Designing an antibody Fv against urease subunit beta

The target is the beta subunit of urease, the enzyme that hydrolyses urea, from Prochlorococcus marinus.

Target sequence: MSYLIPGELIPEDGFIELNKGRETTTLKVANTSDRPIQIGSHYHFFESNKGLEFDRKKSLGKRLDIPAGTAIRFEPGDQREVNLVPYAGDRKIFGFNGLINNSLQQ

Starting Fv: VH: EVQLVESGGGLVQPGGSLRLSCAASGFTFSKYFMNWVRQAPGKGLEWVSWIDDKEGLTYYADSVKGRFTISRDNAKNSLSLQMNSLRDEDTAVYYCARDADLDDKSVIDVWGQGTTVTVSS VL: DIQMTQSPSSVSASVGDRVTITCRASQGISKSLAWYQQKPGKAPKFLIYAASKLHSGVPSRFSGSGSGTDFTLTISSLQPEDFATYYCLQYFVLPETFGGGTKVEIK

In silico complex, binder last:
């Protein structure tokens, strides 16, 4: 969260920011490799192991919508839906590898 | 009928700037990812840039990164490409292209007819 | 970045011939491969997505196959309107990359 919204769900004050920070993207993800793949809650999903097959364009600048410090494990041959959310706040803070250095700046 | 119409091409000197526009019609523009693709004279297709539907996330080919800026105005159904520091190798026909969600993946399905950019001294 | 190597660069063929064009990715792209047809002075036309699925309105003489790194486009019986340049595109990751094209010419 780029802003400190009170701990309860937001009344009218947070509508715009909640929509931006809480818009979810649903992806079908398949592990097409022969090994398990685990992706943590804060990992930039766009950069996930290429053994995972999904529409990567939809994942740019996003992470799994799961509790902080948790992860999703994809067993070999797994296919499931996941929800992603944008990283909150100032996008200039996202300094992931050269993969997004010109996508999230500005 | 889905249509993409590019404009803004022309002759420009090296180091100059040019802004391309793409007018979209026949579909809900704000729900689609968009691309620019170019083709130098006598050469193949080269993917240039991509922009998401709402959040302004962008991606660029290394050949144009830092010089070109893709943008969109969903209220005007308009895609743009601002091209700065133009070089001779930027001479090409520039195509506006729409992604469609097919088989749970985004892939270019509709192309405009292109607008020609010539960078020459 | 994933390089797409397309071969041959050109092929001469007669109406009625079977034409096969290949596209090879430098790393696995599963089935995230599309084919486009382009005639001189015209925009590309969408033919095939997901390696083998024909876009609406594409004649059944076109077919695609492959997965992983090796892909083919086949025209089972070449027609006069099929003389064009054909491009593959990988859309597995960004940046997306096209093959170099294959020009199908009248023999």
């Amino acid at each position: 969260m780029s802003y400190l919204i009170p701990g309860e769900l937001i009344p009218e004050d947070g509508f715009i920011e909640l929509n931006k920070g809480r818009e979810t993207t649903t992806l079908k993800v398949a592990n097409t490799s022969d090994r398990p793949i685990q992706i943590g809650s804060h990992y930039h999903f766009f950069e996930s192991n290429k053994g995972l097959e999904f529409d990567r364009k939809k994942s740019l600048g996003k992470r799994l919508d799961i509790p902080a410090g948790t992860a999703i494990r994809f067993e070999p041959g797994d296919q499931r839906e996941v929800n992603l959310v944008p990283y909150a706040g100032d996008r200039k803070i996202f300094g992931f590898n050269g993969l997004i250095n010109n996508s999230l700046q500005q | 009928e889905v249509q993409l119409v590019e404009s803004g091409g022309g002759l420009v000197q090296p180091g100059g700037s040019l802004r391309l526009s793409c007018a979209a019609s026949g579909f809900t523009f704000s729900k689609y990812f968009m691309n620019w693709v170019r083709q130098a004279p006598g050469k193949g297709l080269e993917w240039v840039s991509w922009i998401d539907d709402k959040e302004g996330l962008t991606y660029y080919a290394d050949s144009v990164k830092g010089r070109f800026t893709i943008s969109r105005d969903n209220a005007k159904n308009s895609l743009s490409l601002q091209m700065n520091s133009l070089r001779d190798e930027d001479t090409a026909v520039y195509y506006c292209a729409r992604d469609a969600d097919l088989d749970d993946k985004s892939v270019i399905d509709v192309w405009g007819q292109g607008t020609t950019v010539t960078v020459s001294s | 970045d994933i390089q797409m190597t397309q071969s041959p660069s050109s092929v001469s063929a007669s109406v009625g011939d079977r034409v096969t064009i290949t596209c090879r990715a430098s790393q696995g792209i599963s089935k995230s491969l599309a084919w486009y047809q382009q005639k001189p002075g015209k925009a590309p036309k969408f033919l095939i997505y997901a390696a083998s699925k024909l876009h609406s309105g594409v004649p059944s003489r076109f077919s695609g196959s492959g997965s992983g790194t090796d892909f083919t486009l086949t025209i089972s019986s070449l027609q006069p309107e099929d003389f064009a340049t054909y491009y593959c595109l990988q859309y597995f990751v960004l940046p997306e990359t096209f093959g170099g094209g294959t020009k199908v010419e009248i023999k």

The site combines helix and loop surfaces, with charged E53, D55, K57 and K58 near hydrophobic F46 and L60. Binder residues carry H: or L: for the heavy or light chain, and target residues have no prefix. Numbering is sequential along each chain, not an antibody scheme. All structures and binding outcomes here are inferred by computation, not measured.

1. Q: In CDR-H2, H:W50 rests against K57 and L60. What does H:W50Q do? A: Predicted affinity decreases, and the starting design remains the parent. Glutamine only grazes K57, the pose shifts, and H:F33, H:L57 and H:Y59 lose packing contacts. The broad indole probably supports this patch in a way a slender amide cannot.

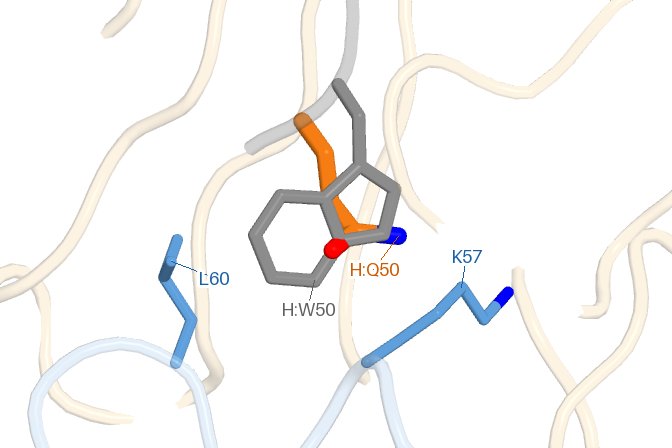
H:W50Q, with the old side chain in gray, the new one in orange and target K57 and L60 in blue. Here and below, any dashes link polar atoms that lie close in one sampled model; only those that persist from model to model count as bonds in the text.

2. Q: H:D104 in CDR-H3 forms a salt bridge with K28. What happens when H:D104Q removes the charge? A: Predicted affinity is about the same, so the parent stays. Glutamine still touches K28 without the bridge, while H:K54 pairs with E23. The original bridge seems dispensable.

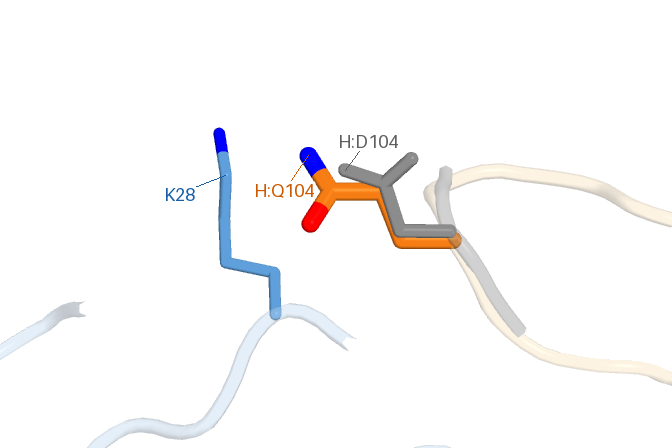
H:D104Q beside target K28.

3. Q: H:L57 in CDR-H2 contacts L60. Does moving its branch point with H:L57I matter? A: The variant is expected to bind much like the parent and is not kept. In a shifted pose, isoleucine touches both L60 and F94. The site appears indifferent between these hydrophobic isomers.

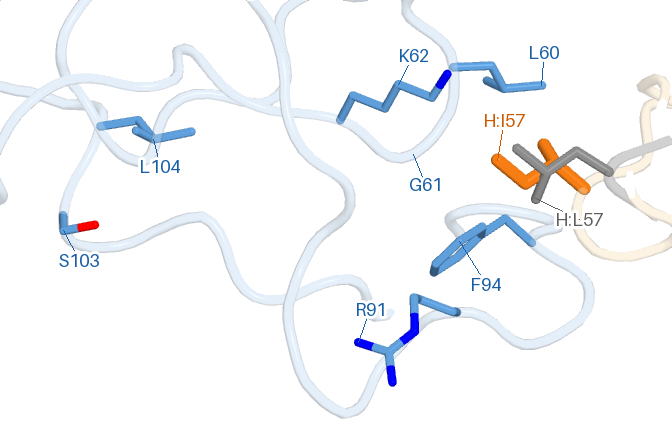
H:L57I among target residues including L60, G61 and F94.

4. Q: L:L94 in CDR-L3 lies against F46 and K57. How does the larger L:L94W fare? A: It is predicted to bind slightly more weakly and is set aside. Tryptophan also reaches L60, but the pose moves and H:S106 loses its backbone hydrogen bond to K57. Accommodating the ring may cost more than it returns.

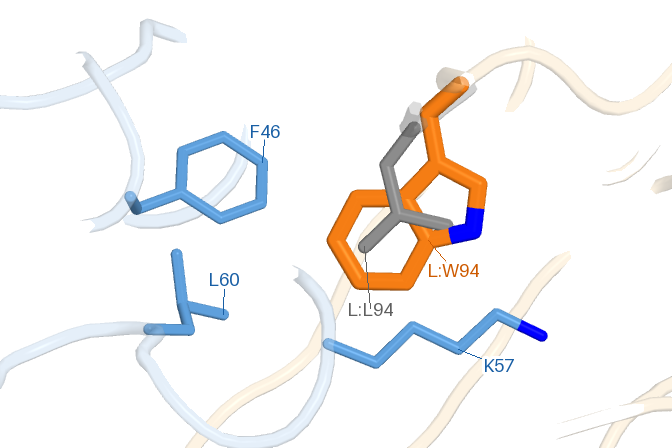
L:L94W with target F46, K57 and L60.

5. Q: L:E96 in CDR-L3 lies along K57 and forms a salt bridge with it. What follows from shortening it with L:E96D? A: Predicted affinity increases slightly, and this variant becomes the parent. Aspartate keeps the bridge while giving up the packing. The charge seems to matter more than the length, though the contacts do not explain the small gain.

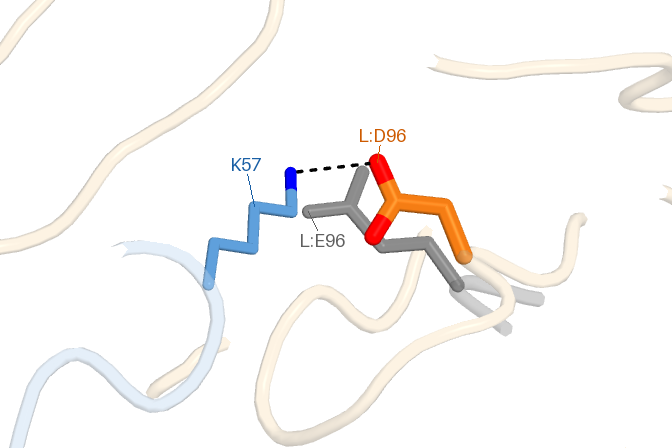
L:E96D next to target K57.

6. Q: H:F33 in CDR-H1 contacts K57 and K58, and L:L94 contacts F46 and K57. What comes of combining H:F33W and L:L94D? A: The variant is far less likely to bind, by the model, and is dropped. No reliable pose emerges, so its contacts are unknown. A carboxylate beside F46 could be costly to bury, or tryptophan could crowd the lysines, but the effects cannot be separated.

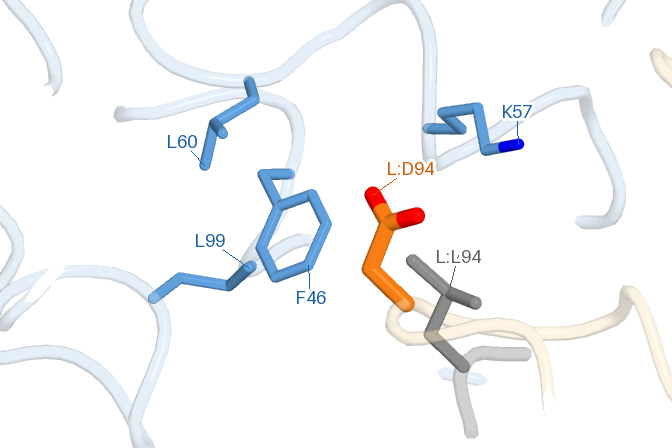
L:L94D with target F46, K57, L60 and L99.

7. Q: L:V93 in CDR-L3 touches K50 in this parent. What does the extra carbon of L:V93L bring? A: Predicted binding hardly changes, and valine stays. Leucine reaches R56 as well as K50, and the pose shifts, bringing CDR-H2 against R91. More hydrophobic surface here apparently offers little.

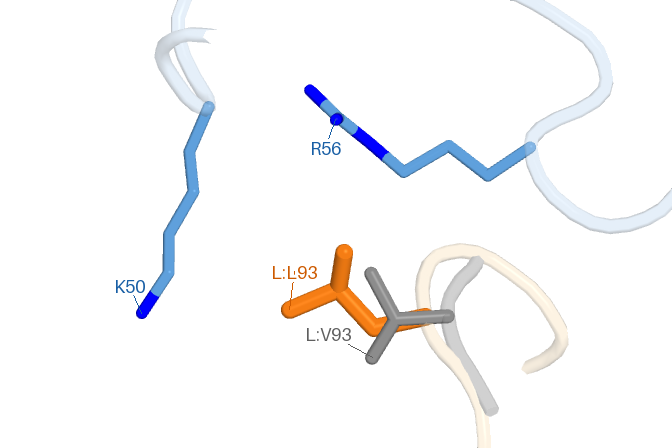
L:V93L near target K50 and R56.

8. Q: H:L57 now contacts L60 and F94, while H:D104 pairs with K28. What if both become amides, through H:L57N and H:D104Q? A: This variant is predicted to bind slightly more tightly, and both substitutions carry forward. Asparagine stays against L60 and hydrogen bonds to its backbone, while glutamine touches K28 without a salt bridge. Since H:D104Q alone is neutral in variant 2, the new hydrogen bond is the likelier cause, although that comparison uses an earlier parent.

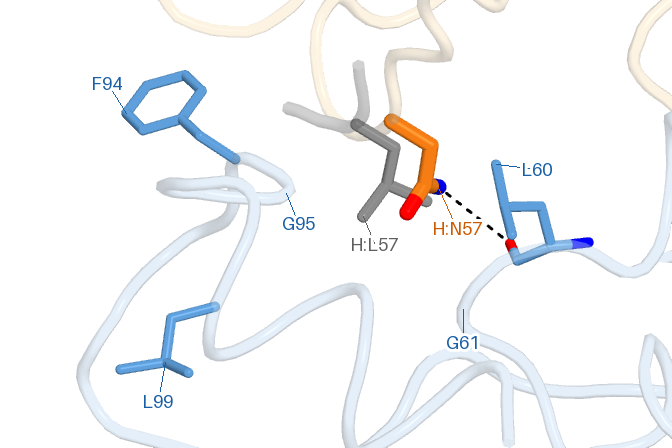
H:L57N with target L60, G61, F94, G95 and L99.

9. Q: L:V93 now only brushes K50 and R56. How does L:V93T, which trades a methyl for a hydroxyl, compare? A: It is expected to be a stronger binder and becomes the parent. Threonine makes only light contact with F46, K50 and R56, but the pose shifts so that H:Y59 meets L60 and H:K105 meets F54. A small polar group may suit the basic neighbours, and the benefit may come through this reseating.

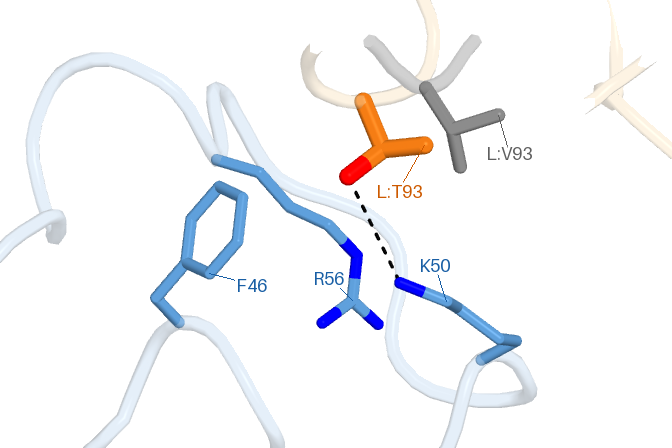
L:V93T near target F46, K50 and R56.

10. Q: H:N57 bonds to the L60 backbone, and L:T93 skims F46, K50 and R56. What do the aromatic substitutions H:N57F and L:T93W do together? A: Predicted affinity decreases, and neither is kept. Phenylalanine contacts L60, G61 and R91, and tryptophan presses on F46, K50 and R56. The added packing may not repay the lost hydrogen bond and the lost contact between H:Y59 and L60. Either substitution could be responsible.

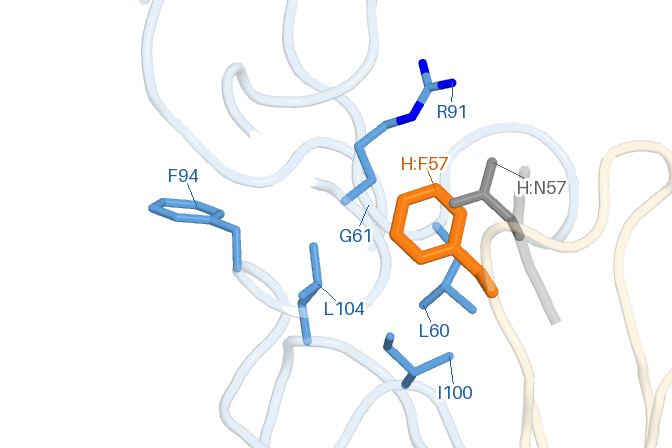
H:N57F among target residues including L60, G61 and R91.

11. Q: With H:N57 bonded to the L60 backbone and L:D96 paired with K57, what is the effect of H:N57I plus L:D96E? A: The variant is predicted to bind more weakly, so the parent stands. Isoleucine touches L60 and I100, and glutamate keeps the salt bridge while lying along K57. Isoleucine's side chain cannot hydrogen bond, which is a plausible cause, but this pair alone does not establish it.

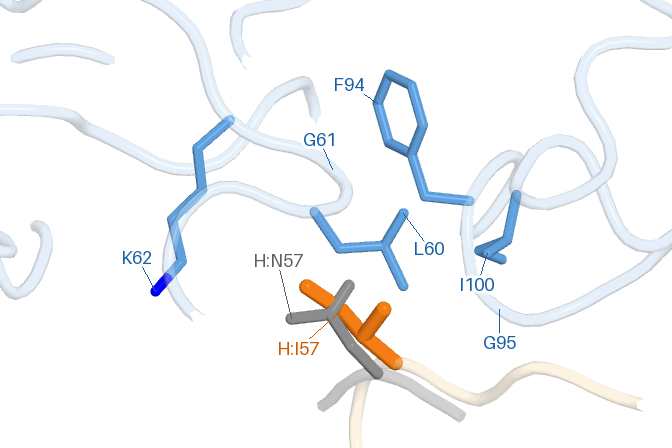
H:N57I among target residues including L60, F94 and I100.

12. Q: What does L:D96E do by itself to that pairing with K57? A: Predicted affinity is essentially unchanged, and aspartate stays. Glutamate forms the same salt bridge. Either acid seems to serve, so the edge in variant 5 looks marginal or dependent on context, and the decline in variant 11 points toward H:N57I.

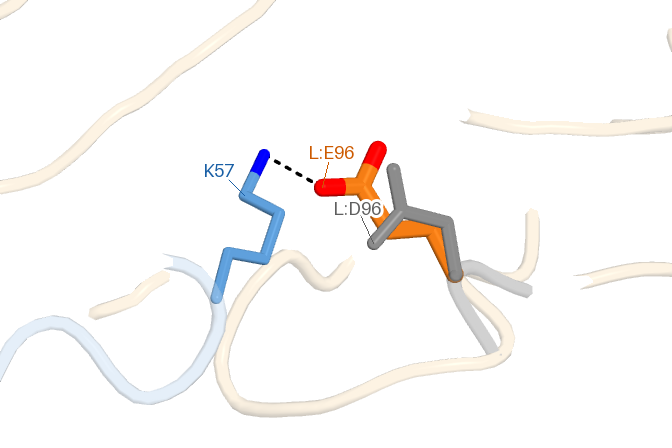
L:D96E next to target K57.

13. Q: H:E55 in CDR-H2 has no steady target contact. What changes with H:E55W? A: The model finds it about as likely to bind as the parent, which is retained. Tryptophan touches E23 and P86, and its backbone bonds to R91, while H:Y59 leaves L60. Gains at the rim may simply offset that loss.

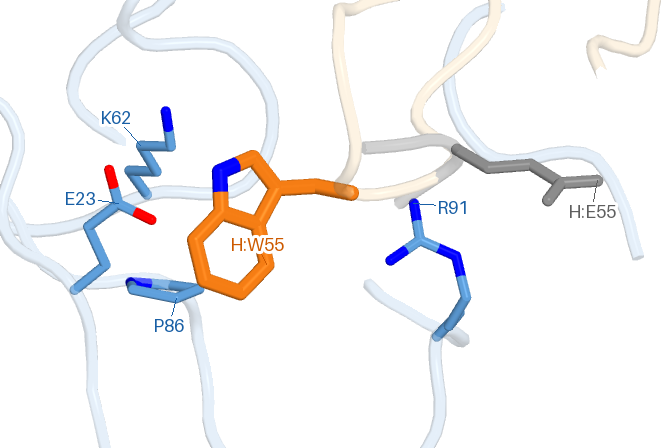
H:E55W with target E23, K62, P86 and R91.

14. Q: H:Q104 makes only glancing contact with K28 and D55. What if H:Q104G removes the side chain? A: Expected binding stays level, and glutamine remains. Glycine just brushes D55, and other contacts rearrange. Together with variant 2, this suggests that the side chain here contributes little.

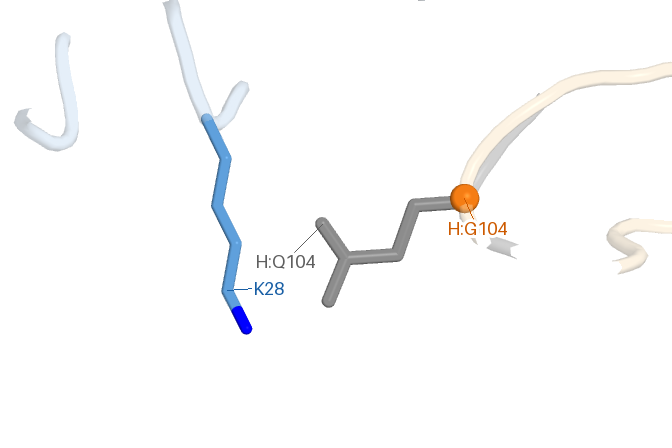
H:Q104G beside target K28.

15. Q: H:Y59 in CDR-H2 nestles against F46, L60, L99 and N102. How does the smaller ring of H:Y59H fare? A: It is predicted to bind about equally well and is not adopted. Histidine only grazes I100, while other heavy-chain residues pick up Q105 and Q106 at the target's tail. These may compensate, but the contacts do not clearly explain the tolerance.

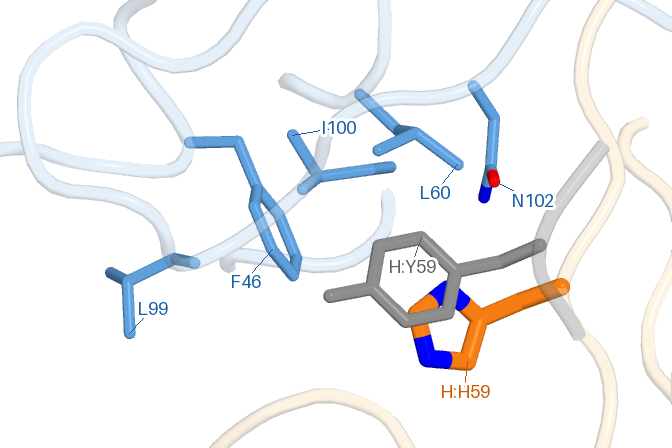
H:Y59H with target F46, L60, L99, I100 and N102.

16. Q: In CDR-H2, H:W50 covers K57 and L60, and H:K54 scarcely reaches E23. What results from H:W50Y with H:K54R? A: A weaker binder is expected, and the parent is unchanged. Tyrosine keeps both contacts and bonds to the K57 backbone, and arginine forms a salt bridge with E23, so these contacts do not explain the decline. A preference for the larger indole would agree with variant 1, but neither substitution is isolated.

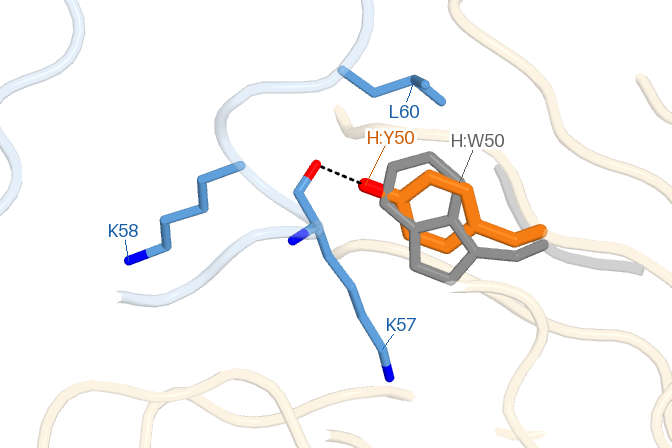
H:W50Y with target K57, K58 and L60.

17. Q: H:S106 in CDR-H3 hydrogen bonds to D55 and K57 through its backbone and to D55 through its hydroxyl, while L:D96 pairs with K57. What about H:S106N with L:D96E? A: Predicted affinity holds steady, and neither carries forward. The hydrogen bonds and the salt bridge all persist, suggesting that a compact amide can stand in for serine.

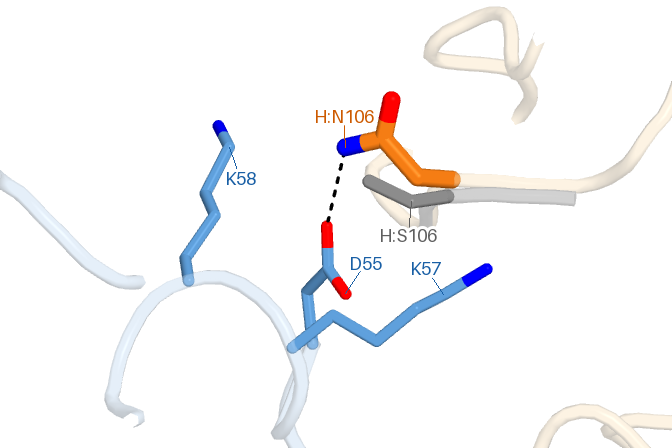
H:S106N with target D55, K57 and K58.

18. Q: L:F92 in CDR-L3 leans on K50. Does L:F92W make a difference? A: There is little change in predicted binding, so phenylalanine stays. Tryptophan contacts E53 instead, and H:S106 gains packing while H:Y59 and H:K105 lose some. This looks like an even exchange.

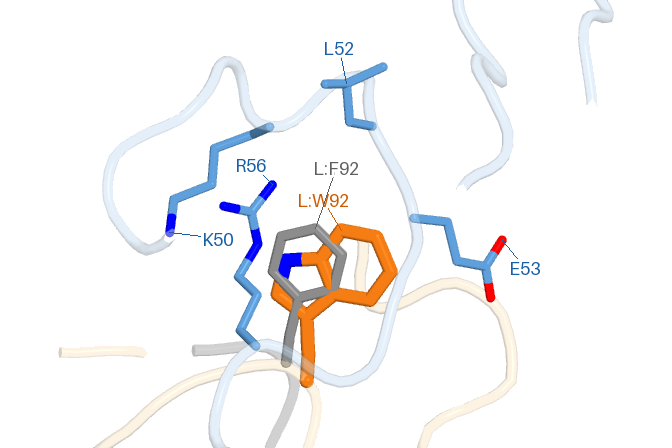
L:F92W with target K50, L52, E53 and R56.

19. Q: H:S106 holds D55 and K57 through hydrogen bonds. What does H:S106W do there? A: The variant is predicted to bind far more weakly and is discarded. Tryptophan retains a side-chain bond to D55 and the backbone bond to K57, but the backbone bond to D55 disappears, as does the salt bridge between H:D101 and K58. The bulky ring probably displaces CDR-H3 where serine and asparagine both fit.

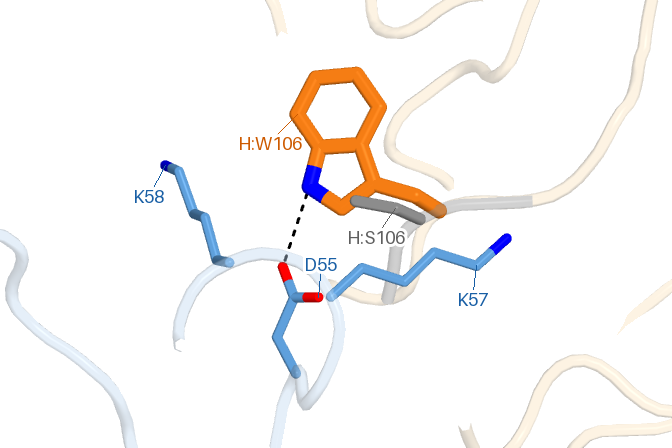
H:S106W with target D55, K57 and K58.

The best design overall is variant 9, which carries H:L57N, H:D104Q, L:V93T and L:E96D. It is predicted to bind far more tightly than the starting design, and its interface is modelled with confidence.

Final Fv: VH: EVQLVESGGGLVQPGGSLRLSCAASGFTFSKYFMNWVRQAPGKGLEWVSWIDDKEGNTYYADSVKGRFTISRDNAKNSLSLQMNSLRDEDTAVYYCARDADLDQKSVIDVWGQGTTVTVSS VL: DIQMTQSPSSVSASVGDRVTITCRASQGISKSLAWYQQKPGKAPKFLIYAASKLHSGVPSRFSGSGSGTDFTLTISSLQPEDFATYYCLQYFTLPDTFGGGTKVEIK

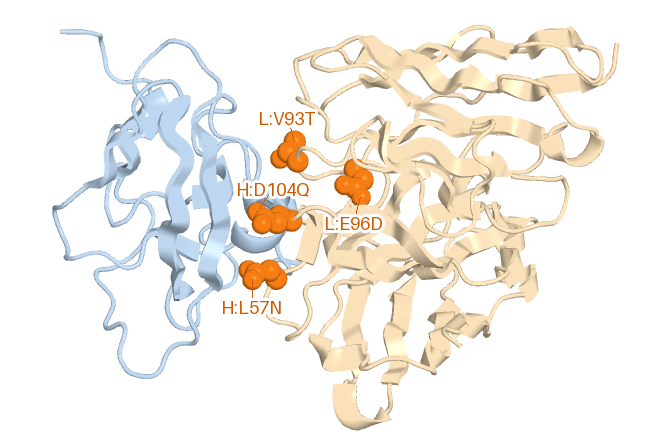
The final complex, with the target in pale blue, the binder in pale orange and the side chains that differ from the start as orange spheres.

What does this target want from a binder? The predictions favor an interface built around K57, with H:F33, H:W50 and L:L94 packed against it and H:D99 and an acid at L:96 meeting its charge. Nearby, H:D101 pairs with K58, H:K105 pairs with E53, and a compact polar residue at H:106 bonds to D55. They also favor threonine at L:93 and, on less direct evidence, asparagine at H:57, where it can bond to the L60 backbone. H:55, H:59, H:104 and L:92 tolerate the substitutions tried.

The predictions argue against bulk at H:106, against replacing the tryptophan at H:50 and, mildly, against enlarging L:L94. They strongly disfavor H:F33W combined with L:L94D, and also disfavor aromatics placed together at H:57 and L:93. In these models, well-placed polar groups and side chains of fitting size do more than added contact surface.